Nanobody edits against a CdiI C-terminal domain

The target is a CdiI C-terminal domain-containing protein from Actinomycetes. Nothing here is measured: every structure and outcome comes from computation.

Target: MDLSYWSIEEYERSWRDSLQVIFEGEERDSCLVASITDPEVSNFIFCWPLYRRGGDVIIQNSIIFLDELERGFNPLEPWSSVRPRLTVDEDGNSISEWRTSASAVRVFLGGC

Starting nanobody: QVQLQESGGGLVQPGGSLRLSCAASGRTYIVLSESWFRQAPGKEREFVAVALLNPLLTFYADSVQGRFTVSRDDAKNTVYLQMNSLKPEDTAVYYCAITVLLPSRRIPEYWGQGTQVTVSS

A model of the two together, with the target as the first chain:
């Protein structure tokens, strides 16, 4: 992760907020900011989208391109920029994903 | 290119412990995630554990929560899966995988060949 723009504390606070969002409903989407640099010098953010589907949480790797957002990126609410879950990218390659549970995420939140 | 090599599998009695290792070579990019999966005979591959950033974001399957721990040795470019309190239902081939960001902005996934873990009395 890049520390030139956000501190480790800012990443951790953002991750906690994003993880809490998945508990607002059983079909809730969120994302974790994996690496962010100054938007004035970079056009992209690395993230881990989270897709809650009932008791499951599906995690992917993704890039958010800032110039593709209709409204700017809001670093306080990164989940507003998460795209719908896809399993194949635009080049036809499979998108890697992991399935964990909402209970496992709750354990992680309780341990931090 | 990235290559992954698992090791540390074997035969162990119920209640025993094993530590799996996954050594990666060819590191020239950003590692986004490091994960473990397993596949028992006649079953679909299932998620075991993922580390999204070292050291702070780890998630586990419910069936292994509290018994398995992922860790990383950055100096050796190696990921570990510590498996404690092993049960017969943990018997499977265990795979490590990493997802990386390439200079081309692609996000490929690389897999190891797998290592057998057998829990039996």
């Amino acid at each position: 992760m890049d520390l030139s723009y956000w501190s480790i504390e800012e990443y951790e606070r953002s991750w906690r907020d994003s993880l809490q969002v998945i508990f607002e409903g059983e079909e809730r989407d969120s994302c974790l900011v994996a690496s962010i640099t100054d938007p004035e010098v970079s056009n992209f953010i690395f993230c881990w989208p989270l897709y809650r589907r009932g008791g499951d949480v599906i995690i992917q790797n993704s890039i958010i391109f800032l110039d593709e957002l209709e409204r700017g990126f809001n670093p306080l609410e990164p989940w507003s920029s998460v795209r719908p879950r896809l399993t194949v990218d635009e080049d036809g390659n499979s998108i890697s994903e992991w399935r964990t549970s909402a209970s496992a995420v709750r354990v992680f939140l309780g341990g931090c | 290119q990235v290559q992954l090599q698992e090791s540390g599998g074997g035969l162990v009695q119920p209640g025993g412990s094993l530590r799996l290792s996954c050594a990666a070579s060819g590191r020239t990019y950003i590692v986004l995630s490091e994960s473990w999966f397993r596949q028992a005979p006649g079953k679909e591959r299932e998620f075991v554990a993922v580390a999204l950033l070292n050291p702070l974001l780890t998630f586990y399957a419910d069936s292994v929560q509290g018994r398995f721990t992922v860790s990383r040795d950055d100096a050796k470019n190696t990921v570990y899966l510590q498996m404690n309190s092993l049960k017969p239902e943990d018997t499977a081939v265990y795979y490590c995988a990493i997802t990386v960001l390439l200079p081309s902005r692609r996000i490929p996934e690389y897999w190891g060949q797998g290592t057998q873990v057998t829990v039996s009395s």

Numbering is sequential along each chain, with no antibody scheme. At the start, the binder's CDR1 and nearby framework gather around target W98. CDR2 covers a hydrophobic patch including target W15, W48 and F108, while CDR3 lies along target N61, S62 and I63. Every edit is to the binder. The starting design is the first lead, and edits carry forward only when a variant replaces the current lead.

1. Problem: Binder S33 rests against target W98. True or false: the S33->D variant is predicted to bind less tightly than the current lead. Solution: False; predicted binding is roughly equal. Aspartate keeps that contact and hydrogen-bonds to target N61, a gain perhaps offset by the cost of partly burying a charge.

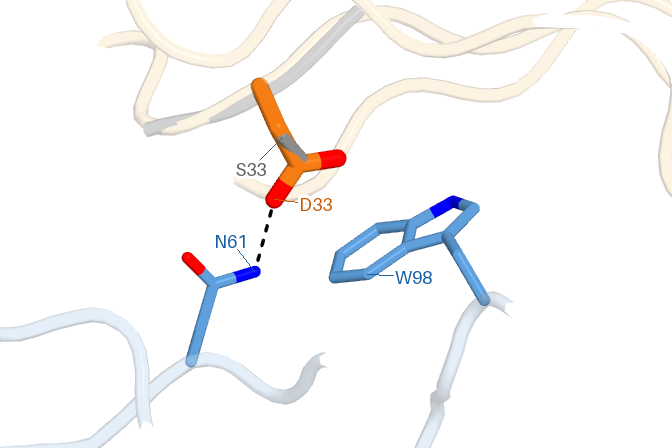
S33->D beside target N61 and W98, with the old side chain gray, the new one orange and target residues blue. The close-ups each come from a single predicted structure, whose polar contacts are dashed; the text goes by what most predictions agree on, which may be fewer bonds.

2. Problem: Binder F59 packs against target I59, T100, V105 and F108, and binder E109 touches and hydrogen-bonds to target S96. In the model, do F59->W and E109->L tighten or loosen the complex? Solution: They loosen it, leaving no reliable pose. Tryptophan may fit the hydrophobic site poorly and leucine's side chain cannot hydrogen-bond, but either edit could be responsible.

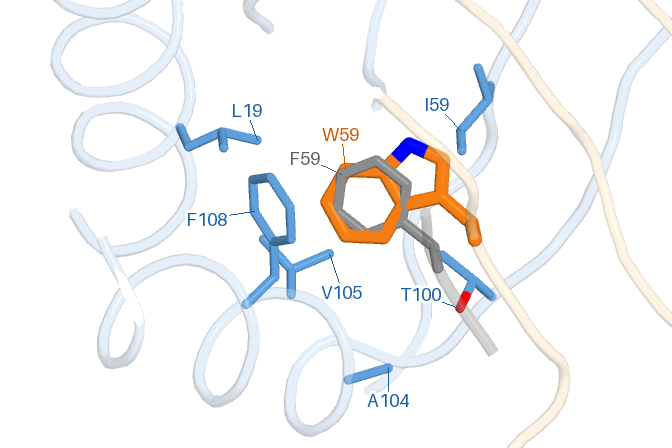
F59->W among target I59, T100, V105 and F108.

3. Problem: Binder L52 touches target W48 and I59, near the site binder F59 fills. Would ordering L52->F with F59->M give me a better binder? Solution: No, a worse one is predicted, and its placement is uncertain. Both new residues are hydrophobic, which suggests that shape also matters here.

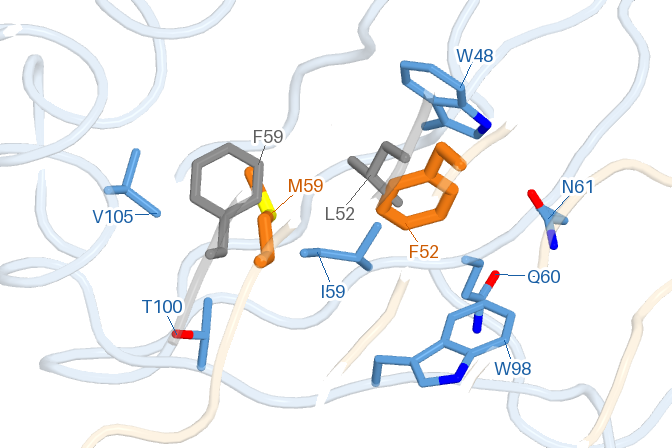
L52->F and F59->M near target W48, I59, T100 and V105.

4. Problem: Binder I107 contacts target S62 and I63. True or false: the I107->L variant is predicted to bind less tightly than the current lead. Solution: False; it binds more tightly in the model and becomes the current lead. Leucine keeps both contacts and adds target F46 and N61, though binder E109 loses its packing against target S96. Branching farther from the backbone probably suits this surface better.

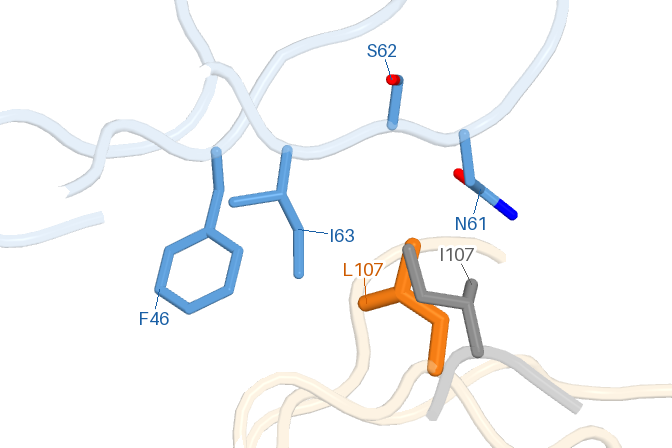
I107->L with target F46, N61, S62 and I63.

5. Problem: Binder F59 sits among target I59, T100, V105 and F108, and binder E109 hydrogen-bonds to target S96. Do F59->L and E109->T tighten or loosen the modelled complex? Solution: They loosen it greatly. Threonine preserves the hydrogen bond, but leucine reaches only target F108. An underfilled site is the likelier cause, although the edits are not tested separately.

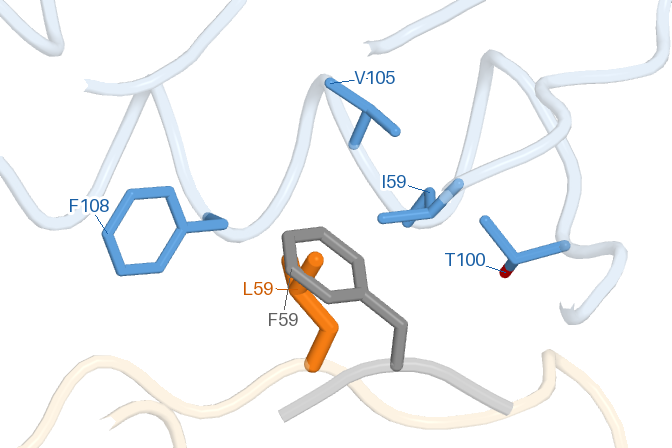
F59->L with target I59, T100, V105 and F108.

6. Problem: Binder L101 leans on target F46, and binder E109 bonds to target S96. Would ordering L101->W with E109->Y give me a better binder? Solution: No, the prediction is worse. Yet tryptophan touches target F46 and I63, while tyrosine packs against target S96 and W98 and moves its hydrogen bond to W98. Binder R105 even gains a salt bridge with target E68. These contacts do not explain the decline.

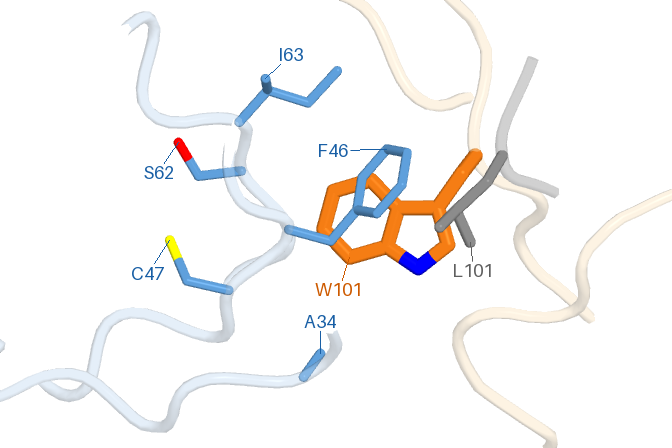
L101->W near target F46, S62 and I63.

7. Problem: Binder S35 lies against target W98. True or false: the S35->K variant is predicted to bind less tightly than the current lead. Solution: True, far less tightly, and the model cannot place it with confidence. A long, charged side chain probably finds neither room nor a partner where the binder closes around that tryptophan.

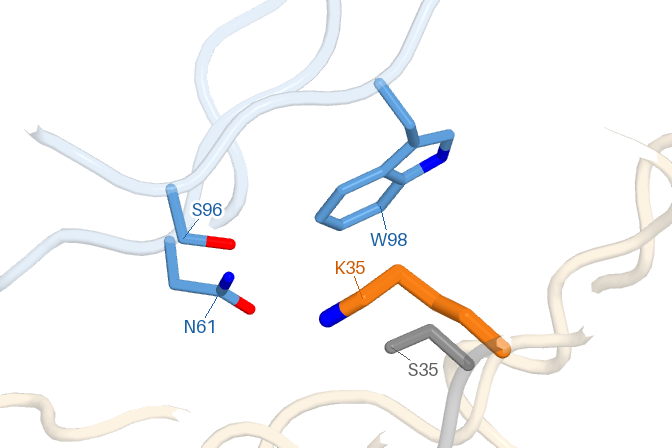
S35->K near target N61, S96 and W98.

8. Problem: Binder L32 touches target W48 and N61, its backbone hydrogen-bonding to W48, and binder L53 touches target M1 and W15. In the model, do L32->N and L53->A tighten or loosen the complex? Solution: They tighten it greatly, and this variant becomes the current lead. Asparagine hydrogen-bonds to both target W48 and N61, while alanine nestles against target W15 and W48. Binder L56 picks up target W15, and binder S33 loses a bond to target N61. A polar amide and a smaller side chain may allow closer seating, but their shares are unknown.

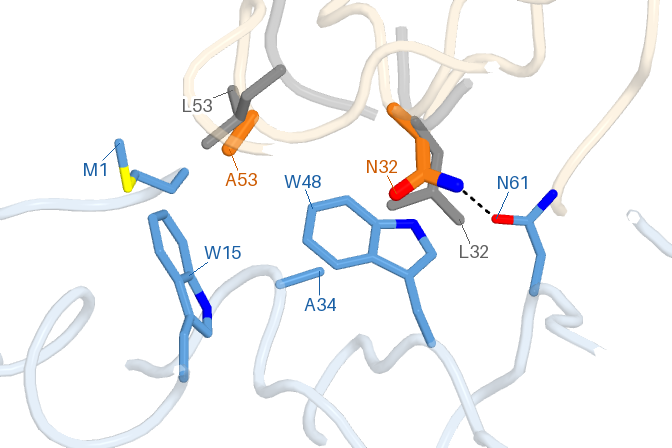
L32->N and L53->A with target M1, W15, W48 and N61.

9. Problem: Binder L52 now touches target W48 and W98, and binder E109 bonds to target S96. Would ordering L52->V with E109->L give me a better binder? Solution: No, a much worse one is predicted. Valine reaches only target W48, and leucine touches target S96 without bonding. Binder N32 also loses target W48 and picks up F46, suggesting that the pair of edits unseats CDR1.

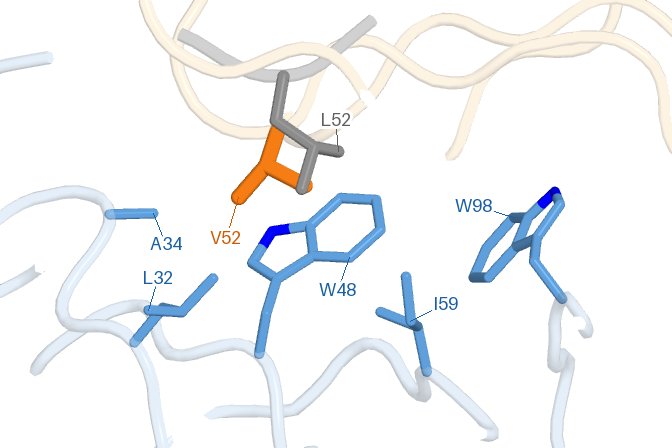
L52->V near target W48, I59 and W98.

10. Problem: Binder R105 rests on target F65. True or false: the R105->N variant is predicted to bind less tightly than the current lead. Solution: False; predicted binding is about the same. Asparagine only grazes target F46, I63 and F65, so arginine's charge and reach seem to contribute little.

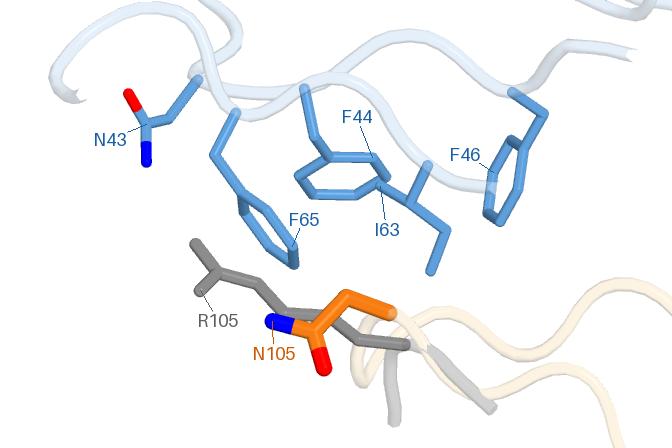
R105->N near target F46, I63 and F65.

11. Problem: Binder L57 sits among target W15, W48 and F108. Does L57->F tighten or loosen the modelled complex? Solution: It loosens it greatly. The ring keeps target W15 and F108 but trades W48 for target L32, and binder A53 and L56 both lose target W15. The bulkier side chain probably pushes its neighbours away.

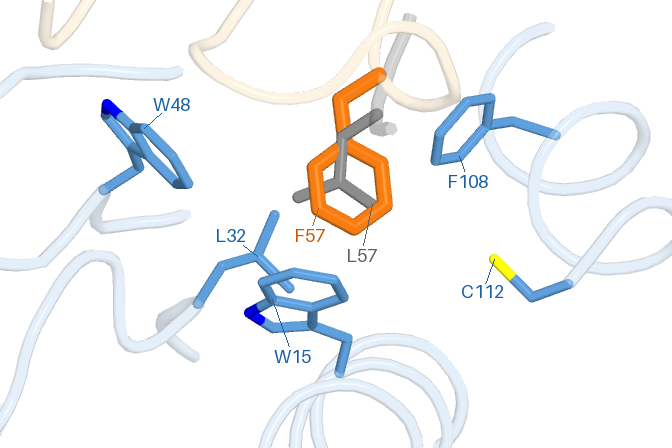
L57->F among target W15, L32, W48 and F108.

12. Problem: Binder S33 touches target W98, and binder L56 touches target W15. Would ordering S33->W with L56->K give me a better binder? Solution: No, the prediction is far worse. Tryptophan spreads across target W48, I59, Q60, N61 and W98, while lysine finds no lasting contact. Binder A53 loses target W48, and binder T99 stops packing against target N61. Crowding, lost hydrophobic contact or both could be responsible.

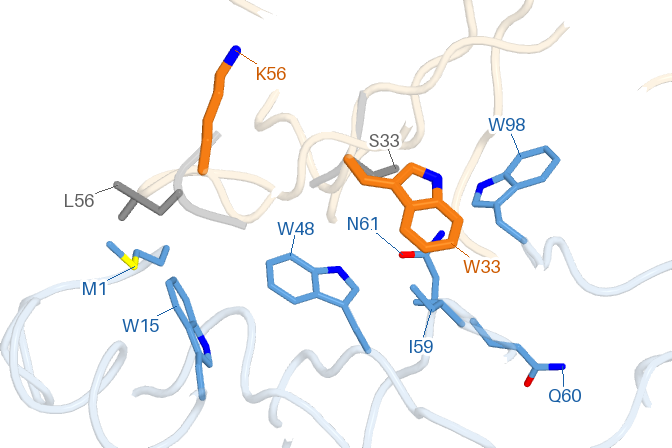
S33->W and L56->K with target W15, W48, N61 and W98.

13. Problem: Binder T28 and P55 make no stable contact with the target. True or false: the variant with T28->N and P55->A is predicted to bind less tightly than the current lead. Solution: False; it binds more tightly in the model and becomes the current lead. Neither new residue engages the target, so any effect is presumably indirect, perhaps through loop shape. Binder S35 gains a hydrogen bond to target W98 and binder Q65 meets target V107, while binder L52 and T99 stop packing against target W98 and N61, respectively.

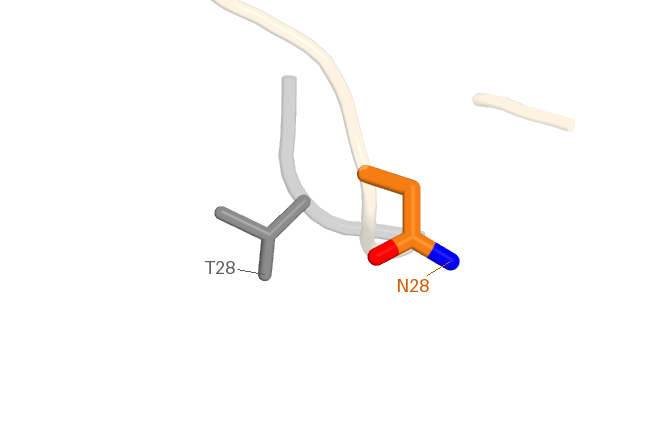
T28->N, with no target residue near enough to draw.

14. Problem: Binder L57 still contacts target W15, W48 and F108. In the model, does L57->P tighten or loosen the complex? Solution: It loosens it greatly. Proline keeps target W15 and F108 but misses W48, and may also constrain the backbone. Phenylalanine loses W48 too, suggesting that leucine's particular shape is what reaches all three rings.

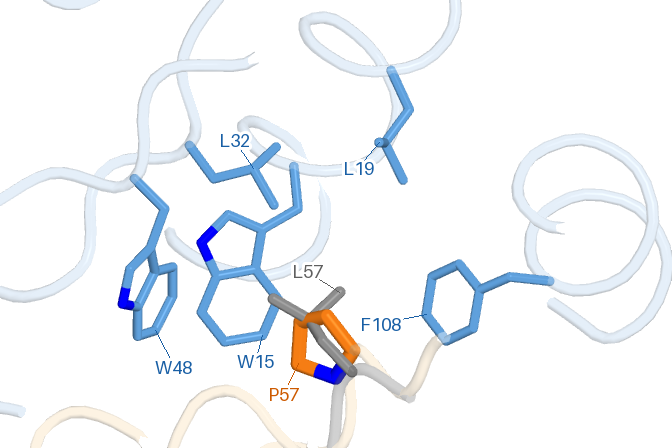
L57->P among target W15, W48 and F108.

15. Problem: Binder N32 hydrogen-bonds to target W48 and N61, and binder L107 touches target N61, S62 and I63. Would ordering the reversions N32->L and L107->I give me a better binder? Solution: No, a worse one is predicted. Leucine retains only a backbone bond to target W48 and packing against N61, and isoleucine misses target S62. This fits the earlier gains without isolating position 32.

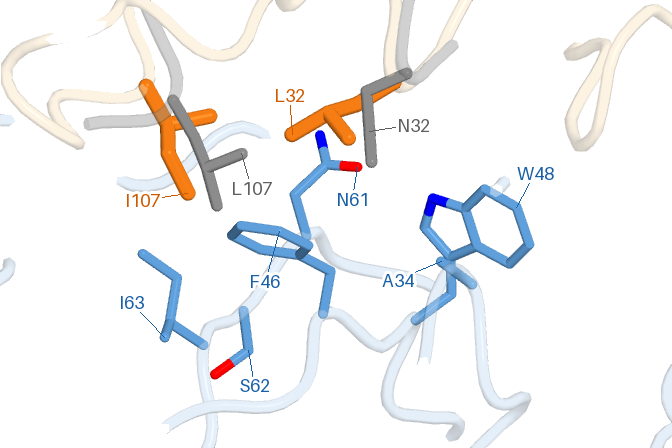
N32->L and L107->I with target W48, N61, S62 and I63.

16. Problem: Binder N32 and T99 both hydrogen-bond to target N61, and N32 also bonds to target W48. True or false: the variant with N32->S and T99->G is predicted to bind less tightly than the current lead. Solution: True, far less tightly, and in a different pose. Serine touches target M1 and W48 without bonding, and glycine holds no contact. Losing both links to target N61 may let the binder slip.

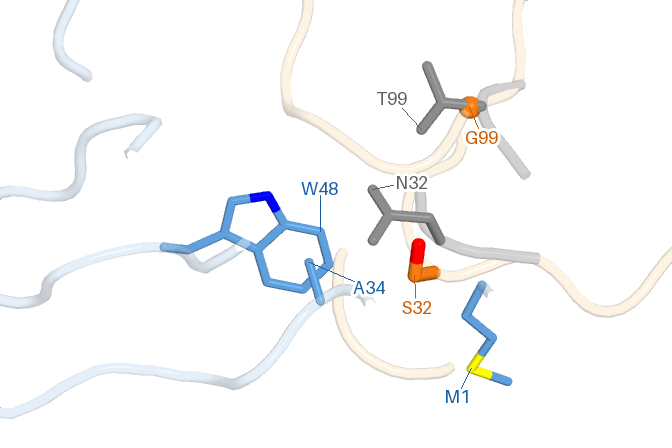
N32->S and T99->G near target M1, A34 and W48, with the old binder overlaid on the new pose.

17. Problem: Binder S33 and L56 rest on target W98 and W15, respectively. Do S33->P and L56->P tighten or loosen the modelled complex? Solution: They loosen it greatly. Binder P33 touches target W48, N61 and W98, and binder P56 shifts to target F108. Binder N32 loses its hydrogen bonds to target W48 and N61, so proline's rigid backbone may distort one or both loops.

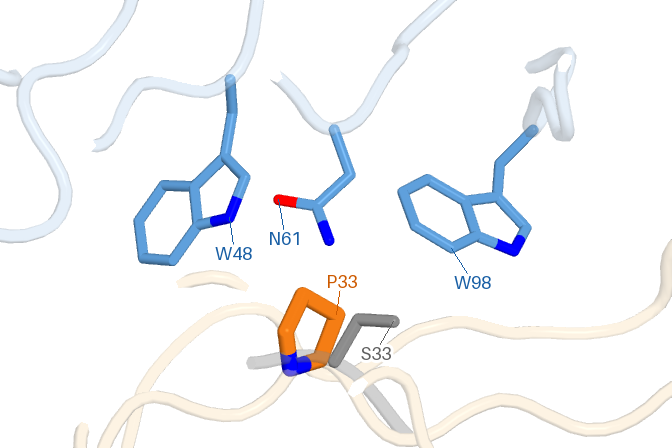
S33->P with target W48, N61 and W98.

18. Problem: Binder L56 touches target W15, and binder R105 touches target F44 and F65. Would ordering L56->M with R105->K give me a better binder? Solution: No, an equivalent one is predicted. Methionine keeps target W15, and lysine keeps target F44 alone. Both edits conserve the chemistry, which probably suffices here.

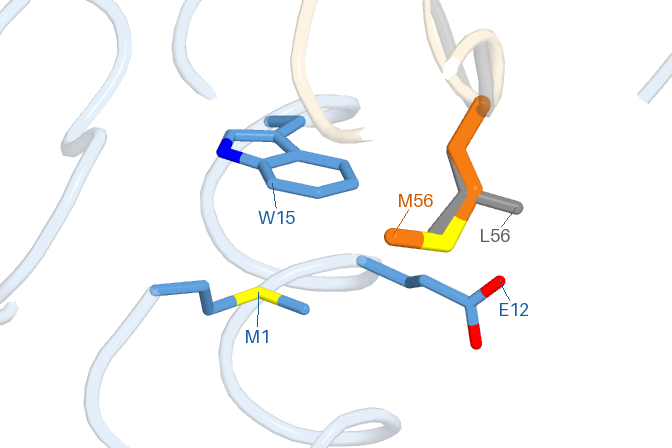
L56->M near target M1, E12 and W15.

19. Problem: Binder T58 only brushes target F108. True or false: the T58->V variant is predicted to bind less tightly than the current lead. Solution: False; predicted binding is roughly equal. Valine has a similar shape and makes the same faint contact, so the hydroxyl seems unimportant.

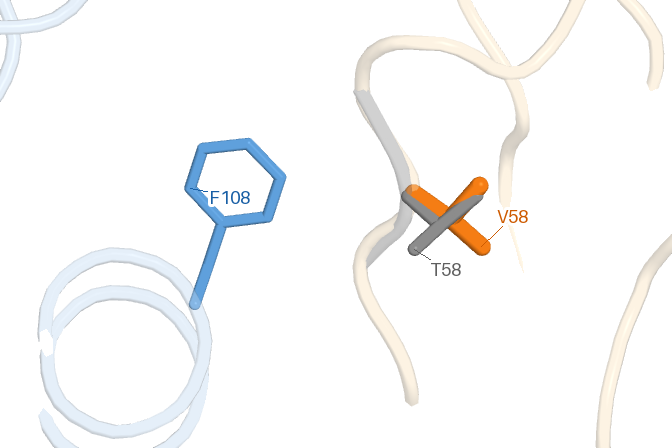
T58->V beside target F108.

The best design is the variant from paragraph 13, carrying T28->N, L32->N, L53->A, P55->A and I107->L. Its interface is confidently modelled, and it is predicted to bind far better than the start.

Final nanobody: QVQLQESGGGLVQPGGSLRLSCAASGRNYIVNSESWFRQAPGKEREFVAVALANALLTFYADSVQGRFTVSRDDAKNTVYLQMNSLKPEDTAVYYCAITVLLPSRRLPEYWGQGTQVTVSS

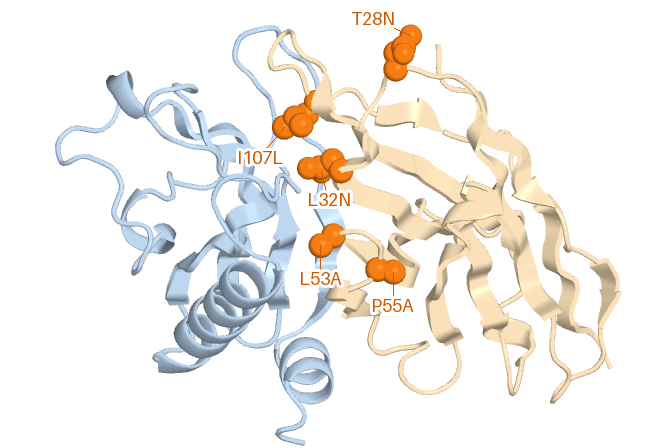
The final complex, with the target pale blue, the binder pale orange and side chains that differ from the start as orange spheres.

On the target's hydrophobic patch, the predictions favor fitted shapes: leucine at binder 57 against target W15, W48 and F108, phenylalanine at binder 59 against target I59, T100, V105 and F108, and leucine at binder 52 against target W48. Around target W98, they favor small side chains at binder 33 and 35, alongside binder F37, F47 and V50, which are never varied. Near target N61, they favor hydrogen-bonding asparagine and threonine at binder 32 and 99, with leucine at binder 107 reaching target S62 and I63. The favored design also has alanine at binder 53, leucine at binder 56 against target W15, and glutamate at binder 109 bonding to target S96. Binder 58 and 105 tolerate the edits tried.

The clearest single edits to avoid are lysine at binder 35 and phenylalanine or proline at binder 57. Among these preferences, only those at 35, 57 and 107 are isolated by single edits. Paired edits also caution against bulk or proline at binder 33, lysine or proline at binder 56, and replacing binder F59. Extra contacts alone do not ensure better predicted binding.